Minibinder design against Alpha-NAC protein

The target is Alpha-NAC protein from Clostridiaceae.

Target sequence: MKIQQHSNFVNIFNLHNNPQKTKADQIKIDMARKENPQLDRALYLNDINKVFEEKAKVEQIAKKIARGKQLTREEKELISRTDPEMLRKAEMAKQENDALKRSLKSAKSKQHAQRILAQACIKAQLVSEVDPQYADLLMDTIQELHKDINKGNNPYDKANQYTQNKKSPYEMLNLKR

Starting binder sequence: MSEEAREARRIIRRLRRAIERRLRRARSSGSGGGSPEERAAAIEELYEQLRELDEIYEYFLSA

Predicted starting complex, target first:
Amino acid sequence: MKIQQHSNFVNIFNLHNNPQKTKADQIKIDMARKENPQLDRALYLNDINKVFEEKAKVEQIAKKIARGKQLTREEKELISRTDPEMLRKAEMAKQENDALKRSLKSAKSKQHAQRILAQACIKAQLVSEVDPQYADLLMDTIQELHKDINKGNNPYDKANQYTQNKKSPYEMLNLKR
Amino acid sequence: MSEEAREARRIIRRLRRAIERRLRRARSSGSGGGSPEERAAAIEELYEQLRELDEIYEYFLSA
């Protein structure tokens, strides 16, 4: 009895997840679910988790778009097919990120760059009251830029890198007096 | 323990881990979507799903 229950559970679970199942297969699954409440509940939870895993993957793709990262063909197809509104928000967040990068390009110091990023954070926090998904995209891009600035490298303004002292006293020590 | 029992438990553990990821995301202040009431209801539902999976796991553990 226990071996038969485990075998039936595994077999029906795998059949349920098979994209090639027939109408006869679906009837078999439906009857098994009626006879086994534990199987029924597990299949229900499996289906719910699949929806949320796809949603999580779409959210990760949206963050890649907002950051300006390359997508695979499959990633482009997935977000376009399953969540066109998220795609639109990700493209809007990318435009905001590009504008933020342009502002950072004119920053006069690390402190100035950090103030620009802090203001962007406040703006994104206000957005979170109306559109939490969009705000999450904005915050993700801001955090990435913040990491770049804190490393002492502003890739958006080469003329204003932290090693601005091109003729530092340290570099002159080896050769002078 | 039979091969089928081990596989059934692996399936259930995988489902449980997926629900735990959803719960961690729902509890994060940076997670988007919904009103505070909707988020609280979603969290409560996730705890119920974990409890139900624990019952299913115990069923197969005794095999």

All structures here are computed models, so every effect on binding is a prediction rather than a measurement.

The first candidate combines L15V and I19W in the binder's first helix. Leu15 packs against the target's Phe13 and Asn46, while Ile19 only grazes target Leu45 and Asn49. The pair is predicted to weaken binding greatly and is dropped. Val15 keeps only Asn46. Trp19 lies against target Leu45, Ile48 and Asn49 and hydrogen-bonds to the Leu45 backbone, but binder Ile11, Ala18 and Arg22 all lose contacts. Shrinking one side chain while enlarging its neighbor may unseat the helix, though neither mutation can be blamed alone.

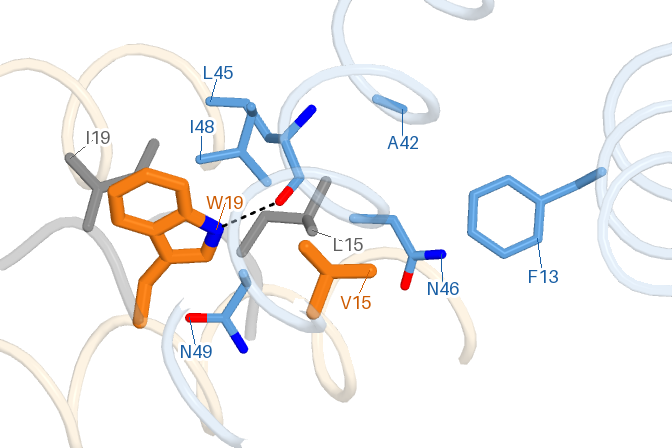
L15V and I19W near target Phe13, Leu45, Asn46 and Asn49, with old side chains gray, new ones orange and target residues blue. These views use one predicted model apiece and draw its polar contacts as dashes; the text counts only contacts that most of the models share.

Q49H changes a glutamine in the second helix that rests on the target's Leu45. Predicted binding is about the same, so Gln49 stays. Histidine covers the same leucine, suggesting that either polar side chain can supply this packing.

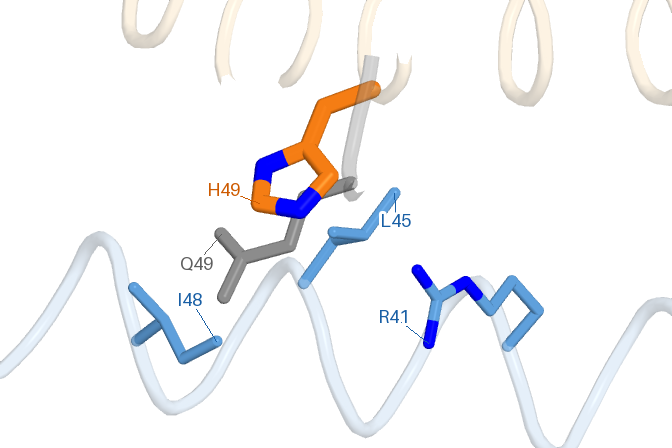
Q49H beside target Arg41, Leu45 and Ile48.

The next candidate pairs R22L with Q49R. In the first helix, Arg22 hydrogen-bonds to target Asn49 and packs on Phe52; binder Gln49 lies on target Leu45. Together the mutations are predicted to weaken binding and are not kept. Leu22 touches target Phe52 and Glu53, and the new arginine still meets Leu45. Leucine's side chain cannot hydrogen-bond to Asn49, a plausible cost, although the added charge at position 49 could also matter.

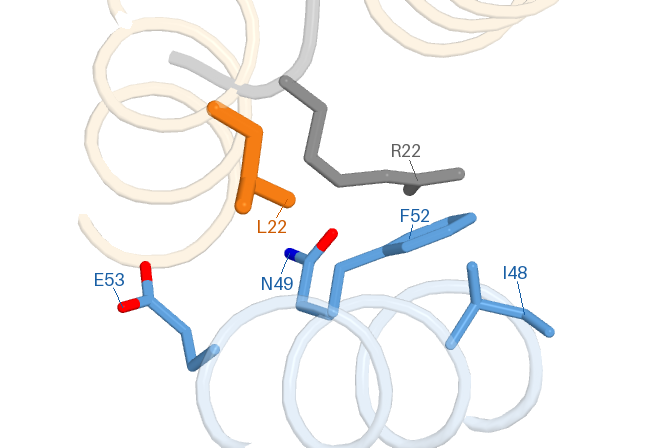
R22L among target Ile48, Asn49, Phe52 and Glu53.

A63N alters the binder's C-terminal residue, which sits beyond the second helix against target Lys2. The model predicts no real change in binding, and alanine is retained. Asparagine makes the same contact, its amide apparently adding nothing useful.

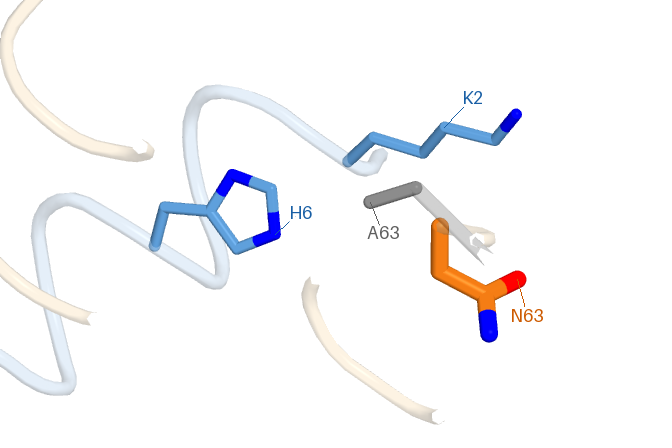
A63N near target Lys2 and His6.

R22K and E52Q come together. Arg22 engages the target's Asn49 and Phe52, and Glu52, in the second helix, forms a salt bridge with target Arg41. This candidate is predicted to weaken binding and is set aside. Lys22 keeps Phe52 but loses the hydrogen bond to Asn49, despite preserving the positive charge. Gln52 packs on and hydrogen-bonds to Arg41 without the charge pairing. Either loss could account for the result.

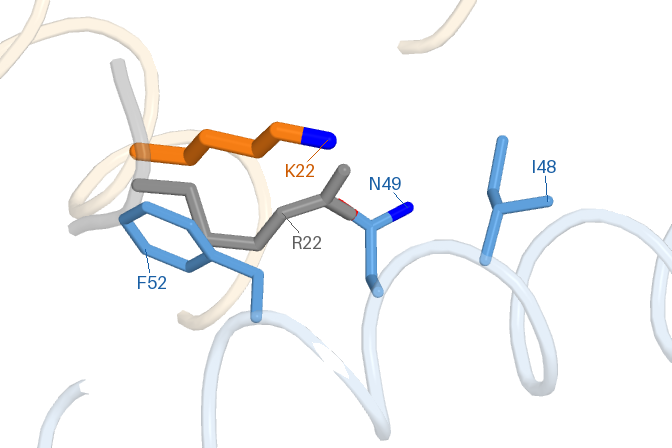
R22K with target Ile48, Asn49 and Phe52.

L15Y puts an aromatic ring in the first helix where leucine meets target Phe13 and Asn46. It is predicted to weaken binding severely, and Leu15 remains. The model cannot place this binder reliably, so there are no new contacts to interpret. Tyrosine is probably too bulky for the site.

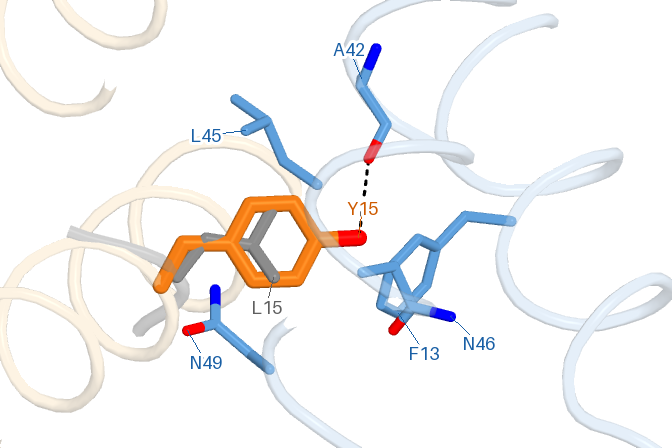
L15Y near target Phe13, Ala42, Leu45, Asn46 and Asn49.

A63T returns to the terminal alanine beside the target's Lys2. Binding is predicted to hold steady, and the mutation is not adopted. Threonine keeps that contact and adds a hydrogen bond to target His6. At a chain end, such a bond may gain little over bonding to water.

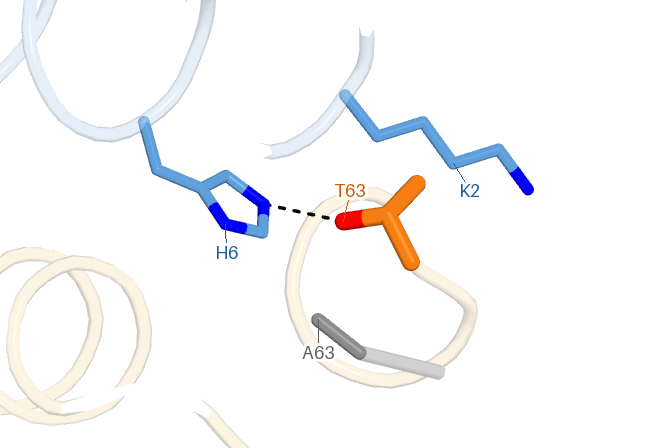
A63T beside target Lys2 and His6.

I56V removes a methyl group from a second-helix residue that packs against target Gln38, Arg41 and Ala42. Predicted binding barely moves, so the starting sequence is still the working design. Valine holds Gln38 and Arg41 but no longer reaches Ala42, a contact that seems dispensable.

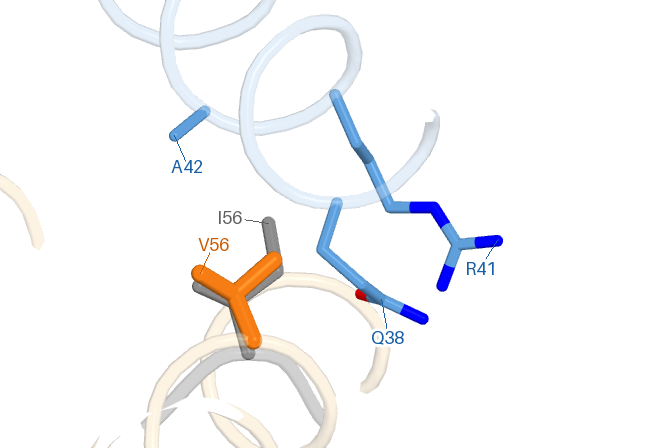
I56V against target Gln38, Arg41 and Ala42.

R22N and L53I change one residue in each helix. Arg22 hydrogen-bonds to target Asn49 and leans on Phe52, while Leu53 packs on target Leu45. The combination is predicted to strengthen binding and becomes the working design. Asn22 preserves both of arginine's contacts and also touches target Glu53; Ile53 stays on Leu45. Around them, binder Leu15 trades Phe13 for Leu45, Ala18 eases away from Asn49 as Ile19 settles on it, and Arg25 forms a salt bridge with Glu53. Unlike leucine and lysine, asparagine keeps the bond to Asn49, and its shorter side chain may let the helix sit better. The credit cannot be divided between the two mutations.

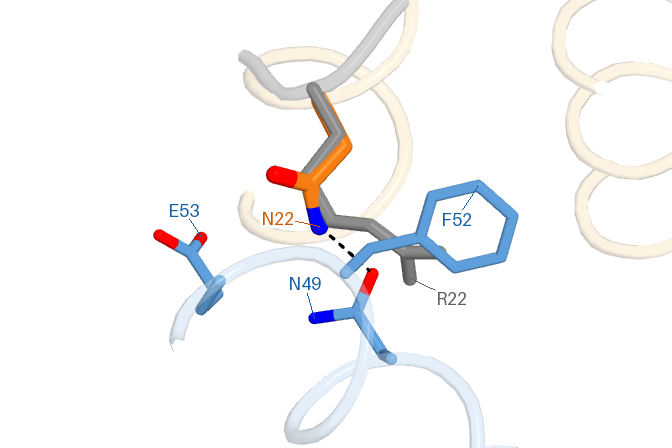
R22N with target Asn49, Phe52 and Glu53, the old binder overlaid on the new pose.

I56V is tried again on this background, where the second helix's Ile56 contacts target Arg41 and Ala42. The prediction is essentially unchanged, and isoleucine stays. Valine touches only Arg41, further suggesting that the reach to Ala42 contributes little.

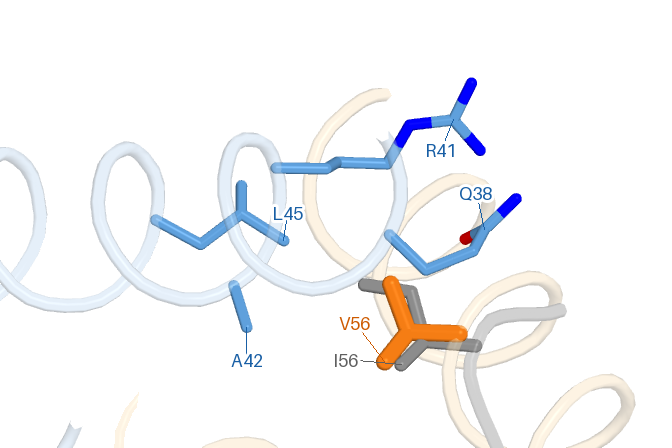
I56V near target Gln38, Arg41, Ala42 and Leu45.

E4D and E7P sit near the start of the first helix, where Glu4 packs against target His6 and Ser7, and Glu7 against Val10. They leave predicted binding much as it was and are not carried forward. Asp4 only brushes His6, and Pro7 scarcely reaches Val10. These glutamate contacts therefore look peripheral. Proline usually disrupts helices but may be tolerated this close to the end.

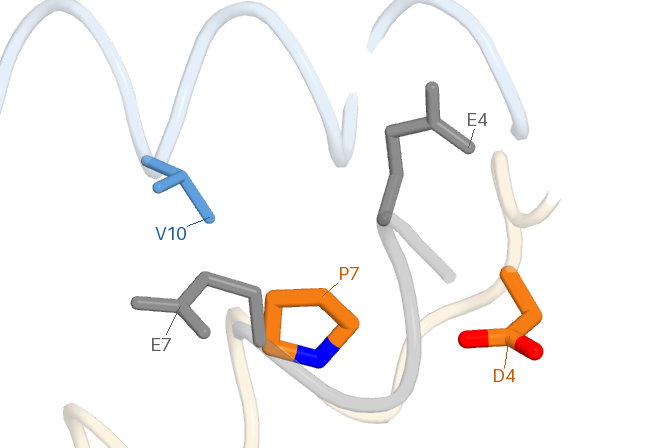
E4D and E7P near target Val10, with the old binder superimposed on the new pose.

F60Y adds a hydroxyl to the ring that lies on target His6 and Phe9 at the end of the second helix. No clear effect on binding is predicted, so Phe60 is kept. Tyrosine preserves that packing, touches target Gln5, and hydrogen-bonds to Asn36 and, through its backbone, to His6. Binder Ile19, Glu45 and Glu52 lose contacts, which may offset the gains.

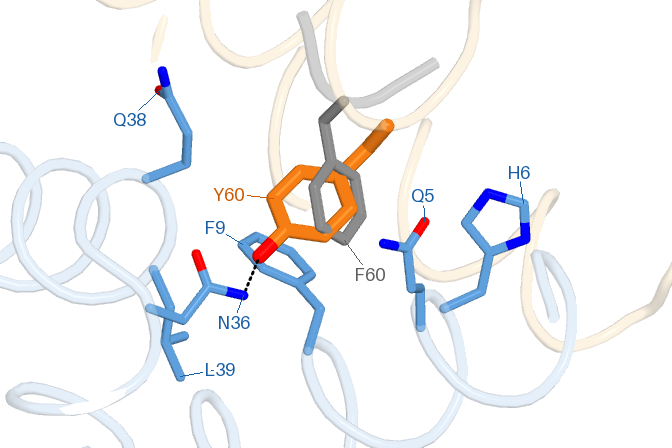
F60Y among target Gln5, His6, Phe9 and Asn36.

G30E introduces a charge into the loop between the helices, where glycine has only marginal contact with target Lys63 and Asp136. The modeled effect is neutral, and the working design stands. Glutamate merely grazes Lys63, while binder Arg25 loses its salt bridge to target Glu53. The loop may be too flexible to hold a new charge pair.

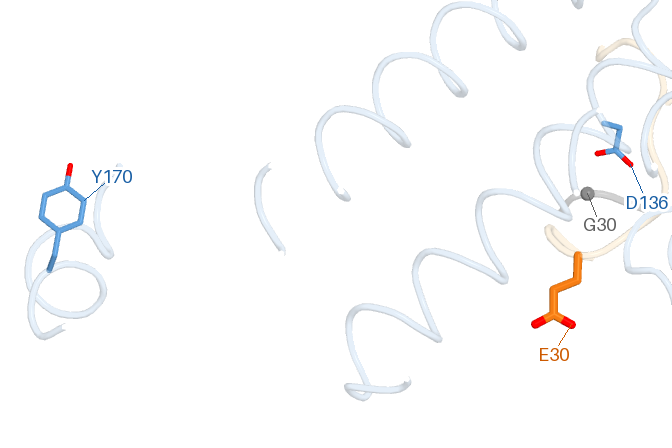
G30E with target Asp136 and Tyr170.

A18L enlarges a first-helix residue that now hardly reaches the target's Asn49 and Glu53. This mutation is predicted to strengthen binding and joins the working design. Leu18 packs against target Asn49, Lys50 and Glu53. Binder Leu15 also gains target Ala42, and binder Gln49 hydrogen-bonds to target Asn49, while a few other contacts fade. Leucine probably fills a gap left by alanine: although its partners are polar, the carbon portions of their side chains offer a surface for hydrophobic packing.

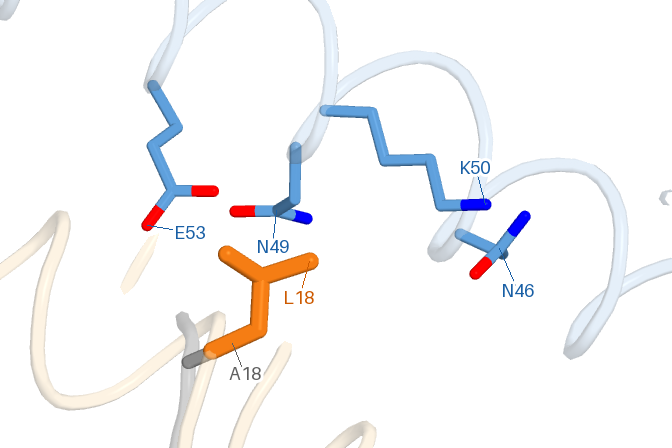
A18L against target Asn46, Asn49, Lys50 and Glu53.

G33A changes another loop glycine, this one in faint contact with target Asp136. Binding is expected to stay level, and glycine remains. Alanine skims target Pro132 and Gln133 instead, apparently too lightly to matter.

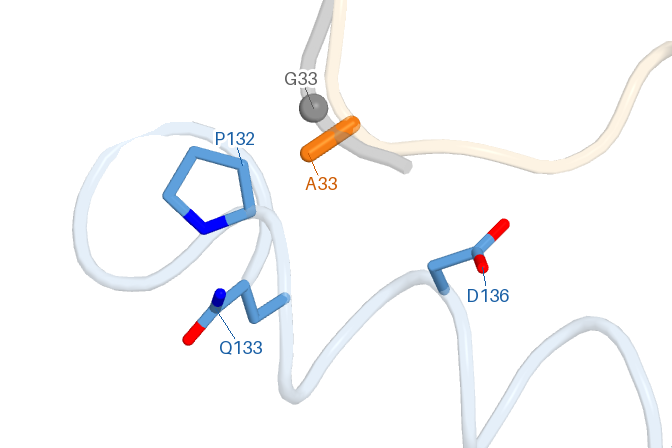
G33A near target Pro132, Gln133 and Asp136.

L15I moves the branch point of the first-helix side chain now packed against target Ala42, Leu45 and Asn46. The candidate is predicted to bind about equally well and is not taken up. Isoleucine holds all three contacts and adds target Phe13. Set beside the valine and tyrosine candidates, this suggests that a leucine-sized aliphatic group matters more than its exact branching.

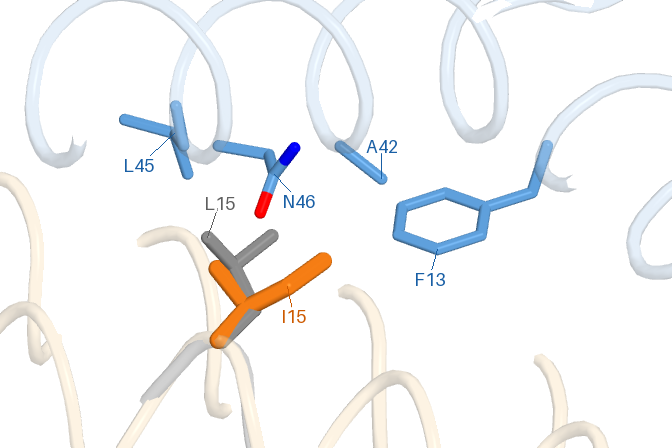
L15I among target Phe13, Ala42, Leu45 and Asn46.

S29P is combined with Q49H. Ser29, in the loop, has no lasting contact with the target; Gln49, in the second helix, packs on target Leu45 and hydrogen-bonds to Asn49. Predicted binding shows little difference, and neither mutation is kept. Pro29 also stays clear of the target. His49 reproduces both glutamine interactions and adds target Ile48, so it again appears to be an equivalent substitute.

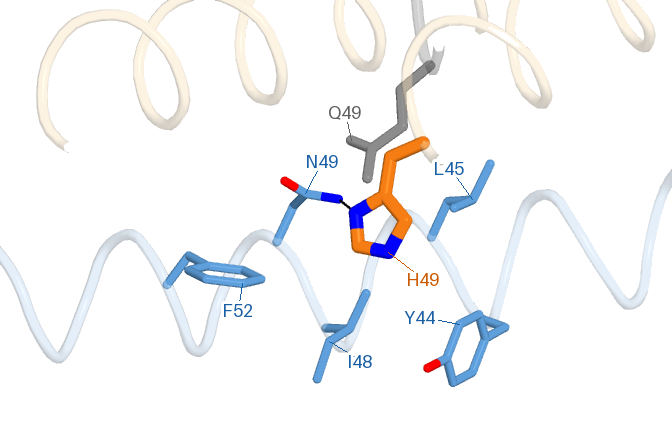
Q49H beside target Leu45, Ile48, Asn49 and Phe52.

L18K places a positive charge in the first helix where leucine packs on target Asn49, Lys50 and Glu53. The substitution is predicted to weaken binding, so Leu18 stays. Lysine only brushes Asn49 and Glu53, forming no salt bridge, and binder Asn22 loses a hydrogen bond to the Asn49 backbone. Lysine's flexibility and possible repulsion from Lys50 may keep it from filling the space, which fits the idea that this site rewards nonpolar bulk.

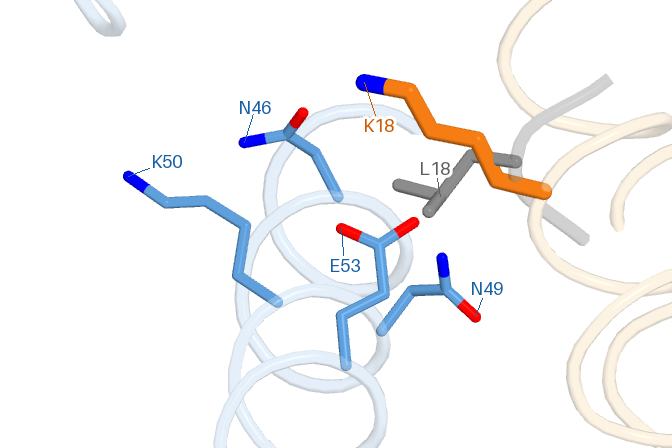
L18K near target Asn46, Asn49, Lys50 and Glu53.

The best design overall carries A18L, R22N and L53I. Its interface is modeled with confidence, and it is predicted to bind far more strongly than the starting binder.

Final binder sequence: MSEEAREARRIIRRLRRLIERNLRRARSSGSGGGSPEERAAAIEELYEQLREIDEIYEYFLSA

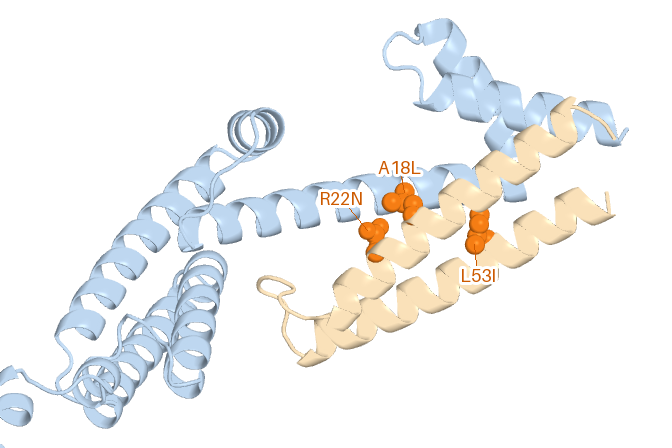
The whole final complex, with the target pale blue, the binder pale orange and side chains that differ from the start as orange spheres.

Against this target, the predictions favor a binder whose first helix fits closely along the face running from target Ala42 to Glu53. Binder position 15 suits leucine or isoleucine against target Ala42, Leu45 and Asn46. Position 18 prefers leucine over alanine or lysine, covering Asn49, Lys50 and Glu53. At position 22, the favored side chains hydrogen-bond to Asn49 while packing on Phe52; asparagine does best, though it is tested only alongside Ile53, which rests on target Leu45.

The rest of the modeled interface includes binder Ala8, Ile11 and Ile12 on target Phe9, and an aromatic ring at position 60 on His6 and Phe9. Position 49 accepts glutamine or histidine, and position 56 isoleucine or valine. Salt bridges join binder Glu52 to target Arg41, and binder Arg21 and Arg25 to target Glu53.

The predictions argue against tyrosine at 15, lysine at 18, and the combination of valine at 15 with tryptophan at 19. They also disfavor the paired mutations that lose the hydrogen bond from position 22, with or without loss of the Glu52 salt bridge. The changes tried in the loop and near the chain ends offer no predicted gain.